The target is a MerR family transcriptional regulator from Actinomycetes, possibly a single domain of it.

Target sequence: MPSATLNSDIDVRVKGEGGRVRIGEVARLSGLSVRQVRYYTDTGLLAADRLPNGYRDYAAGSAGRARRIHALFAVGLRLSDVRRLTPCIARDSTAMCPSARRALERQVEDLQRRIDRLKEAQEVILDRLEAR

Starting binder sequence: ESFESALEKLLSGFYEKLKEFFKEFDPNDPNFDEQLDDFADDYFDEFQKERGDLDDMHDLLMAFDALIKEIQENPEEYKELLLN

Predicted structure:
């Protein structure tokens, strides 16, 4: 026990900064569902190691990364957009990387075009209702 | 395929299986929430495998998760709606 305990303590201290966790703990720490974390893992957005027993093992920072991935989807980015931002997501930085900024700027423009189209459709309907 | 069409297929397929789920599982079982989560996980996994990496799959997942939470909060209401 002394040797194993000492190695365990050292491993825990090193792993404590990048320790490994299971999918349920990632979900709990991120405030996301297990289904969401699994989706991010299966699509390659969130890195995980596959254990011999088939379970997934995640680095300690994975809850933070999962939250960042979720935030990108929440503003309407699509899987193809978020995939291109994977290196940016992995950096564990609060600074917005240039590629993320560009993706968000494109998203704002796309949302504006959709708003304009919906307004045009609304106007067509109103014109028809007023016409006799 | 439009988001609305994919969502309709996701939900209609789920409701059909959910009817059978309610015939086998009791909303008053202390394990009901876990039983429903496991059922829902299996269903969505199969749906995702059939459809692949759709650009809108995350939005479908969010809608599905919201439904599962609502069922867990009102299980007798959903049982009554689906079986009656």
């Amino acid at each position: 026990m002394p040797s194993a305990t000492l190695n365990s303590d050292i491993d825990v201290r090193v792993k404590g900064e990048g320790g490994r966790v299971r999918i349920g703990e990632v979900a709990r720490l991120s405030g996301l569902s297990v289904r969401q974390v699994r989706y991010y893992t299966d699509t390659g957005l969130l890195a995980a190691d596959r254990l011999p027993n088939g379970y997934r093992d995640y680095a300690a920072g994975s809850a933070g990364r999962a939250r960042r991935i979720h935030a990108l989807f929440a503003v309407g980015l699509r899987l193809s957009d978020v995939r291109r931002l994977t290196p940016c997501i992995a950096r564990d930085s609060t600074a917005m990387c240039p590629s993320a900024r560009r993706a968000l700027e494109r998203q704002v423009e796309d949302l504006q075009r959709r708003i304009d189209r919906l307004k045009e459709a609304q106007e067509v309907i109103l014109d028809r209702l007023e016409a006799r | 395929e439009s988001f609305e069409s994919a969502l309709e297929k996701l939900l209609s397929g789920f409701y059909e299986k959910l009817k059978e789920f309610f015939k086998e599982f009791d909303p008053n079982d202390p394990n009901f929430d876990e039983q429903l989560d496991d059922f829902a996980d299996d269903y969505f996994d199969e749906f995702q495998k059939e459809r692949g990496d759709l650009d809108d799959m995350h939005d479908l997942l969010m809608a599905f998760d919201a439904l599962i939470k609502e069922i867990q909060e009102n299980p007798e209401e959903y049982k009554e709606l689906l079986l009656n």

All structures and effects described here are computational predictions, and none has been confirmed by experiment.

## Mutant D41N/L54E

Binder Asp41, in helix 2, forms a salt bridge with target Arg35, while the binder's loop residue Leu54 only grazes target Tyr39 and Leu79. The predicted binding call for D41N/L54E is a gain, and the mutant becomes the parent sequence. Asn41 hydrogen-bonds to Arg35, and Glu54 remains marginal. A neutral amide evidently can serve beside this arginine, although either substitution could explain the gain.

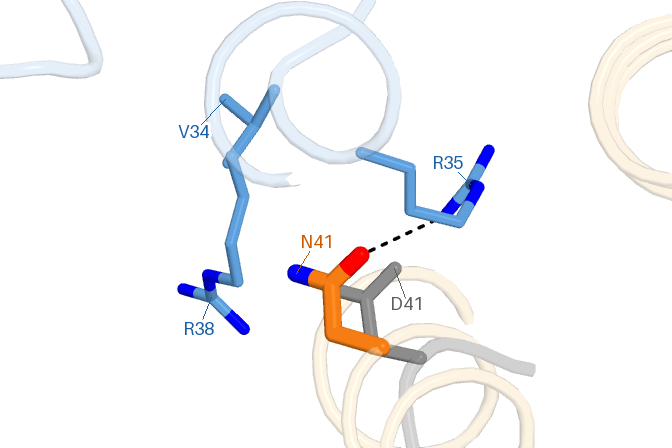
D41N beside target Val34, Arg35 and Arg38, with the old side chain gray, the new one orange and target residues blue. The close-ups each come from a single predicted structure, whose polar contacts are dashed; the text counts only contacts that most of the models share.

## Mutant A6I/D45A

Binder Ala6 has no lasting target contact, and Asp45 pairs with target Arg38 while lying near target Asp42. Put simply, A6I/D45A is predicted to bind about as tightly as the parent sequence, which is retained. Ile6 stays off the interface and Ala45 just brushes Arg38. Losing an attraction and a repulsion together may roughly cancel out.

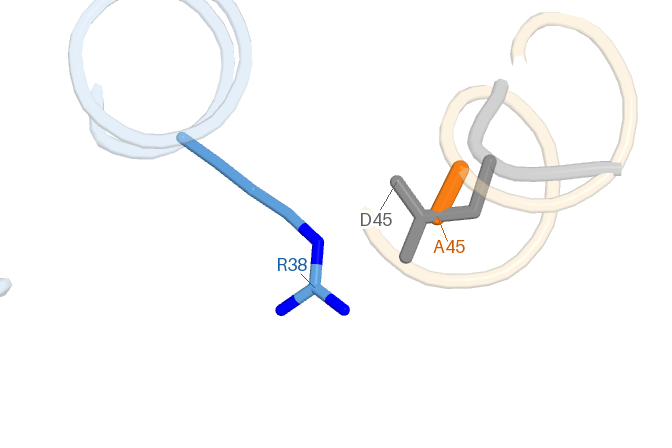
D45A beside target Arg38.

## Mutant D55S/L61R

Binder Asp55, in the loop, touches target Arg78 and hydrogen-bonds to the backbone of Ser80. Leu61, in helix 3, rests against target Arg35, Gln36 and Tyr39. Against the parent sequence, predicted binding is judged far worse. The mutant cannot be placed reliably on the target. Removing an acid near Arg78 and adding a positive charge near Arg35 are both plausible causes.

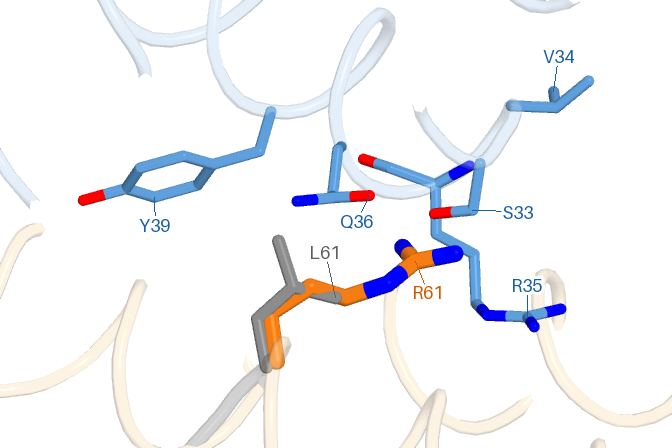
L61R, overlaid on the parent pose, with target Ser33, Arg35, Gln36 and Tyr39.

## Mutant D56Y/D65L

Binder Asp56 lightly contacts target Arg78, whereas Asp65, in helix 3, hydrogen-bonds to target Ser33 and forms a salt bridge with Arg35. The computed outcome is a large loss, and no dependable binding mode emerges. Leucine can make neither of the polar interactions of Asp65, which is a likely cause, though Tyr56 may contribute.

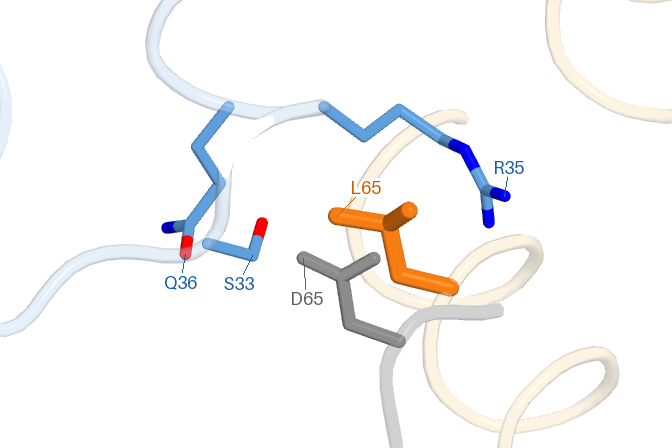
D65L near target Ser33, Arg35 and Gln36.

## Mutant D55Y/M57Q

Binder Asp55 engages target Arg78 and Ser80, and Met57, in helix 3, lies against target Tyr39. The predicted call for D55Y/M57Q is a loss. Gln57 still meets Tyr39, but Tyr55 makes no sustained contact, and binder Asp53 loses its salt bridge to target Arg83. The loop probably needs a small hydrogen-bond acceptor at position 55 to hold it in place.

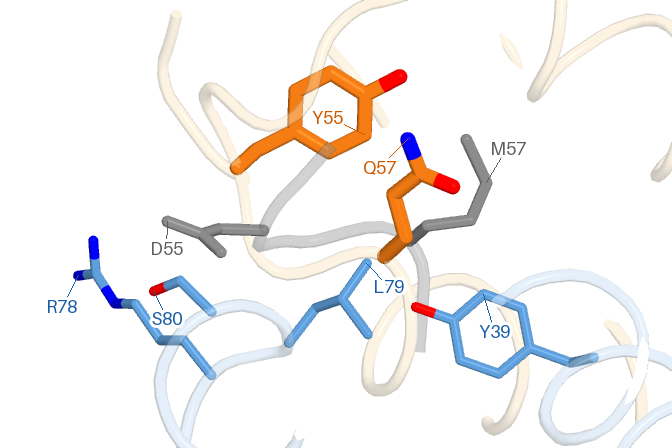
D55Y/M57Q with target Tyr39, Arg78, Leu79 and Ser80.

## Mutant D56E/L61E

Binder Asp56 skims target Arg78, and Leu61 sits among target Arg35, Gln36 and Tyr39. This pair of substitutions is expected to make the binder hold much less tightly, and its placement becomes uncertain. Since D56E preserves charge, L61E is the stronger suspect. Mutants with either charge at position 61 have now fared badly, suggesting a need for nonpolar packing.

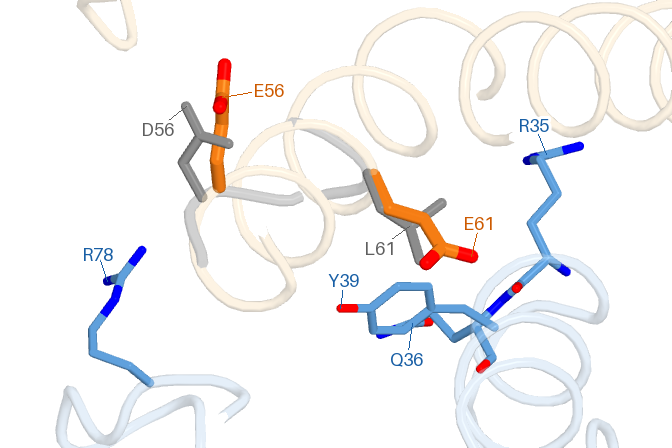
D56E/L61E, overlaid on the parent pose, with target Arg35, Gln36, Tyr39 and Arg78.

## Mutant D56E/F64D

Binder Asp56 is peripheral to target Arg78, while Phe64, in helix 3, leans on target Arg35. Modelled binding is judged far worse than that of the parent sequence, with no trustworthy pose. Aspartate might pair with arginine, but it lacks the broad face that phenylalanine offers. D56E is shared with the previous mutant, however, so it cannot be cleared.

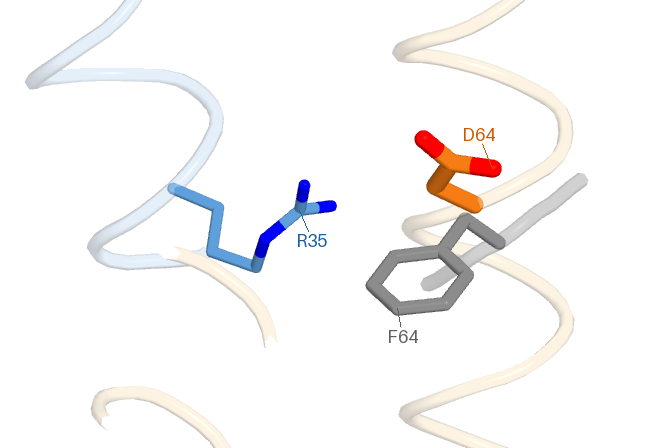
F64D beside target Arg35.

## Mutant Q48L/M62V

Binder Gln48, in helix 2, contacts target Tyr39, and Met62, in helix 3, reaches target His70. The predicted outcome relative to the parent sequence is a loss. Leu48 keeps the Tyr39 contact, but Val62 only grazes target Gln36, while binder Asp65 gains packing against target Arg35. Valine is probably too short to reach His70, and its branching is less suited to a helix.

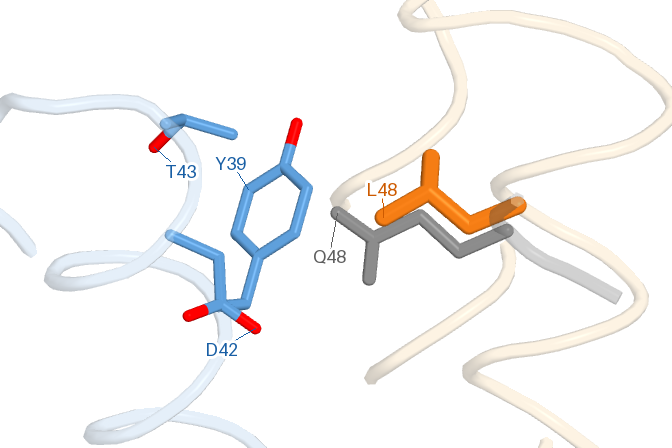
Q48L near target Tyr39, Asp42 and Thr43.

## Mutant D53Q/D65W

Binder Asp53, in the loop, touches target Leu79 and pairs with Arg83, while Asp65 bonds to target Ser33 and Arg35. The computed call is a large loss, and the complex has no well-defined arrangement. Both substitutions remove a salt bridge, and tryptophan also brings a bulky ring to a site that appears to prefer a compact acid.

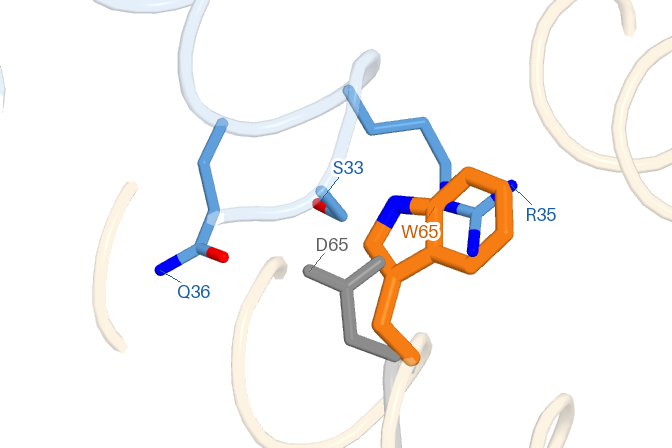
D65W, overlaid on the parent pose, with target Ser33, Arg35 and Gln36.

## Mutant M62S/D65Q

Binder Met62 contacts target His70, and Asp65 links target Ser33 and Arg35. M62S/D65Q is predicted to bind far less tightly, again without a reliable pose. Serine gives up the reach of methionine, and glutamine can hydrogen-bond but carries no charge. Every replacement of Asp65 has accompanied a large loss, which points to its carboxylate, although none was made alone.

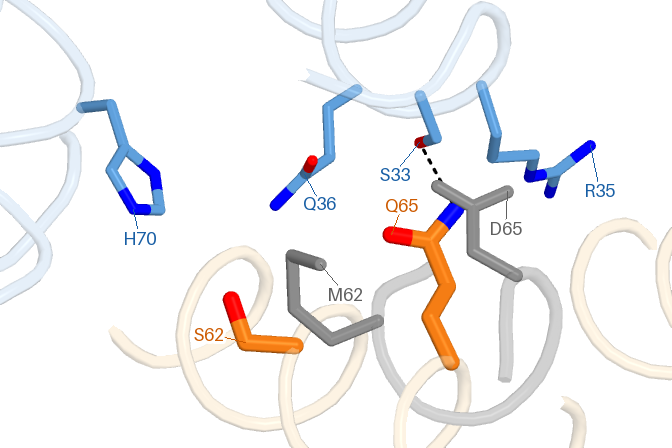
M62S/D65Q with target Ser33, Arg35, Gln36 and His70.

## Mutant Q48F/M57S

Binder Gln48 and Met57 both rest against target Tyr39. Predicted binding for Q48F/M57S is judged better, and it becomes the parent sequence. Phe48 lies against the tyrosine, Ser57 touches and hydrogen-bonds to it, and binder His58 gains a backbone hydrogen bond to it. An aromatic partner and a small hydroxyl may complement Tyr39 better than the leucine and glutamine tried earlier, though their contributions cannot be separated.

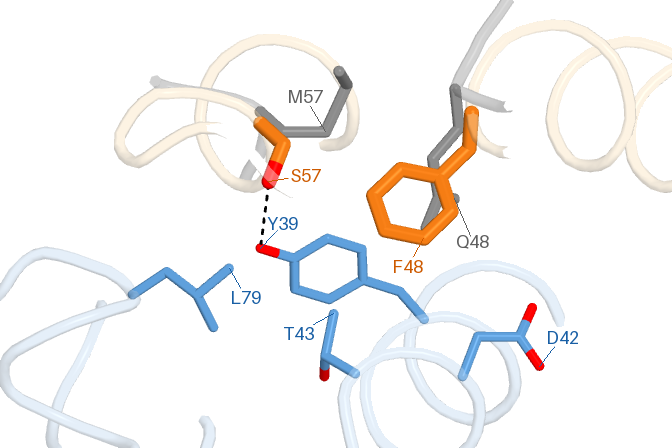
Q48F/M57S with target Tyr39, Asp42, Thr43 and Leu79.

## Mutant D55E/L61F

Binder Asp55 touches target Arg78 and hydrogen-bonds to the backbone and side chain of Ser80, while Leu61 meets target Arg35, Gln36 and Tyr39. The modelled outcome is a large loss. Glu55 forms a salt bridge with Arg78 but loses the Ser80 bonds, and Phe61 keeps the neighbors of leucine. Helix 2 makes new contacts with target Arg38 and Tyr39, yet the Asn41 hydrogen bond and Phe48 packing disappear. The larger side chains probably disturb the fit despite preserving charge and hydrophobicity.

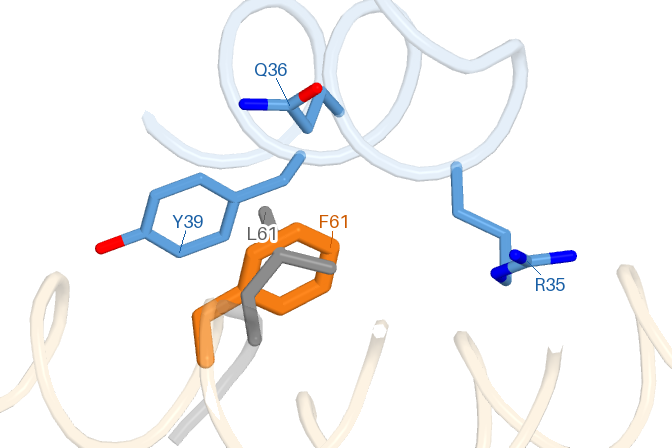
L61F among target Arg35, Gln36 and Tyr39.

## Mutant D55Y/L61R

Binder Asp55 holds target Arg78 and Ser80, and Leu61 adjoins target Arg35, Gln36 and Tyr39. The predicted call is a large loss, with no credible docked arrangement. Both substitutions appeared in earlier unfavorable mutants, and the improved contacts around Tyr39 apparently cannot make up for them.

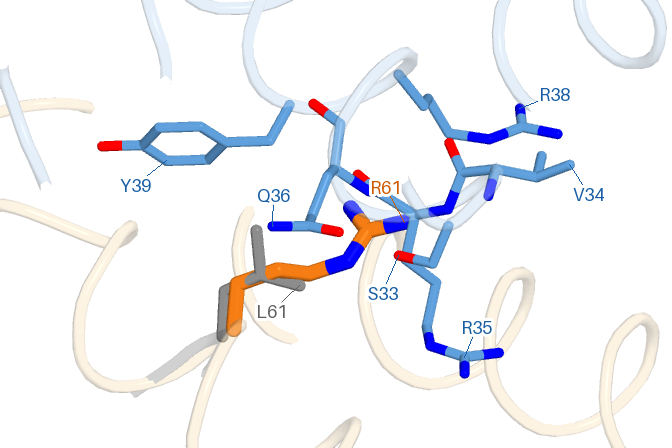
L61R, overlaid on the parent pose, with target Ser33, Arg35, Gln36, Arg38 and Tyr39.

## Mutant F44W/D53Q

Binder Phe44, in helix 2, only brushes target Arg35, and Asp53 contacts target Leu79 and Arg83. F44W/D53Q is expected to bind more tightly and becomes the parent sequence. Trp44 settles against Arg35, while Gln53 touches target Thr43 and hydrogen-bonds to target Arg83 and the backbone of target Asp42. Binder Asp55 gains a backbone bond to Leu79, although Asp45 leaves target Arg38. The wider ring and the longer amide may both help. That Gln53 is tolerated here also implicates Trp65 in the earlier D53Q/D65W loss.

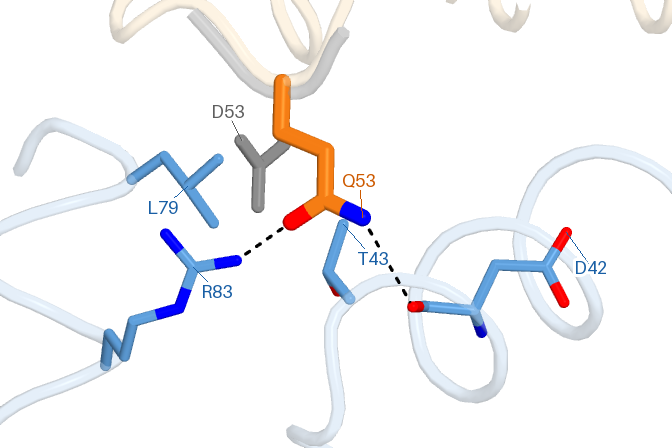
D53Q with target Asp42, Thr43, Leu79 and Arg83.

## Mutant E20D/E54L

Binder Glu20, in helix 1, lies away from the target, and Glu54 skims target Leu79. Predicted binding is judged worse than that of the parent sequence. Asp20 stays remote and the restored Leu54 stays marginal, while binder Asp55 adds a hydrogen bond to the Leu79 backbone. These contacts do not explain the loss, though it is consistent with Glu54 having helped in the first mutant.

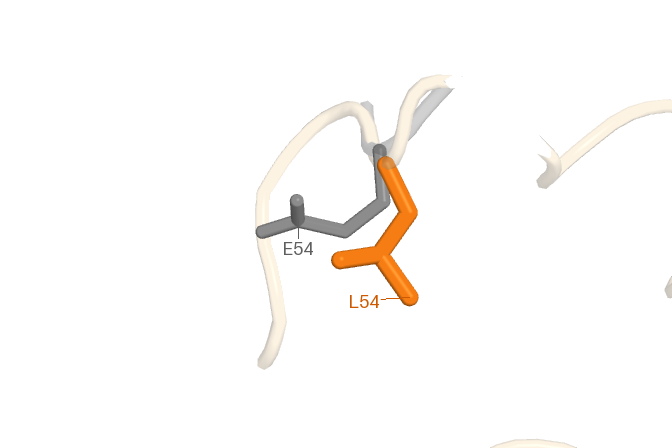
E54L, with no target residue close enough to be drawn.

## Mutant E34D/N74H

Neither binder Glu34, in helix 2, nor Asn74, in a loop, has a lasting target contact. The computed outcome is a wash, and the parent sequence is retained. Both replacements also stay clear of the target, which probably accounts for the lack of effect.

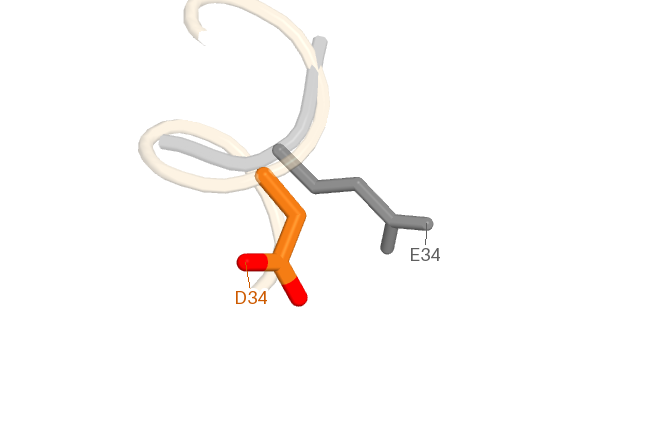
E34D, with no target residue close enough to be drawn.

## What the predictions favor

The best design carries D41N/F44W/Q48F/D53Q/L54E/M57S. It has a confidently modelled interface and is predicted to bind far better than the starting design.

Final binder sequence: ESFESALEKLLSGFYEKLKEFFKEFDPNDPNFDEQLDDFANDYWDEFFKERGQEDDSHDLLMAFDALIKEIQENPEEYKELLLN

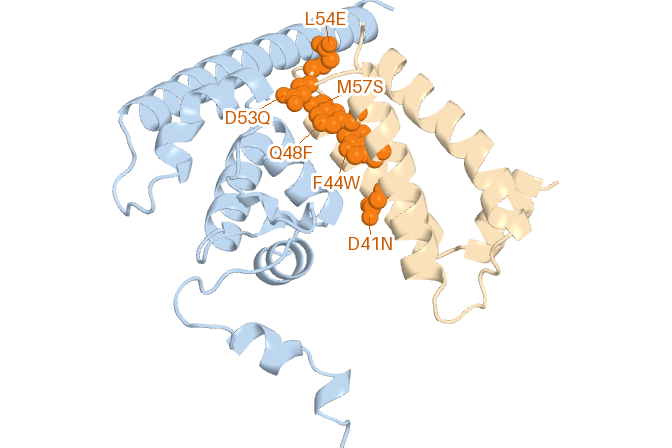
The final complex, with the target pale blue, the binder pale orange and side chains that differ from the start as orange spheres.

The predictions favor surrounding target Arg35 with both polar and nonpolar partners: acids at binder positions 37 and 65, an amide at 41, and aromatic rings at 44 and 64. Asp65 also bonds to target Ser33. Around target Tyr39, they favor an aromatic residue at 48, a small hydroxyl at 57 and leucine at 61. Binder His58, never varied, joins target Tyr39, Tyr40 and Phe73, while the long side chain of Met62 reaches target Gln36 and His70. In the loop, a short acid at 55 fits target Arg78, Leu79 and Ser80, and glutamine at 53 bridges target Asp42 and Arg83.

Because substitutions came in pairs, these preferences remain inferences. The predictions argue against charge or extra bulk at binder position 61, replacing Asp55 or Asp65, shortening Met62, and exchanging the Phe64 ring for an acid. They favor hydrogen bonds and packing that match the shape of the site over simply adding acids near the target's arginines.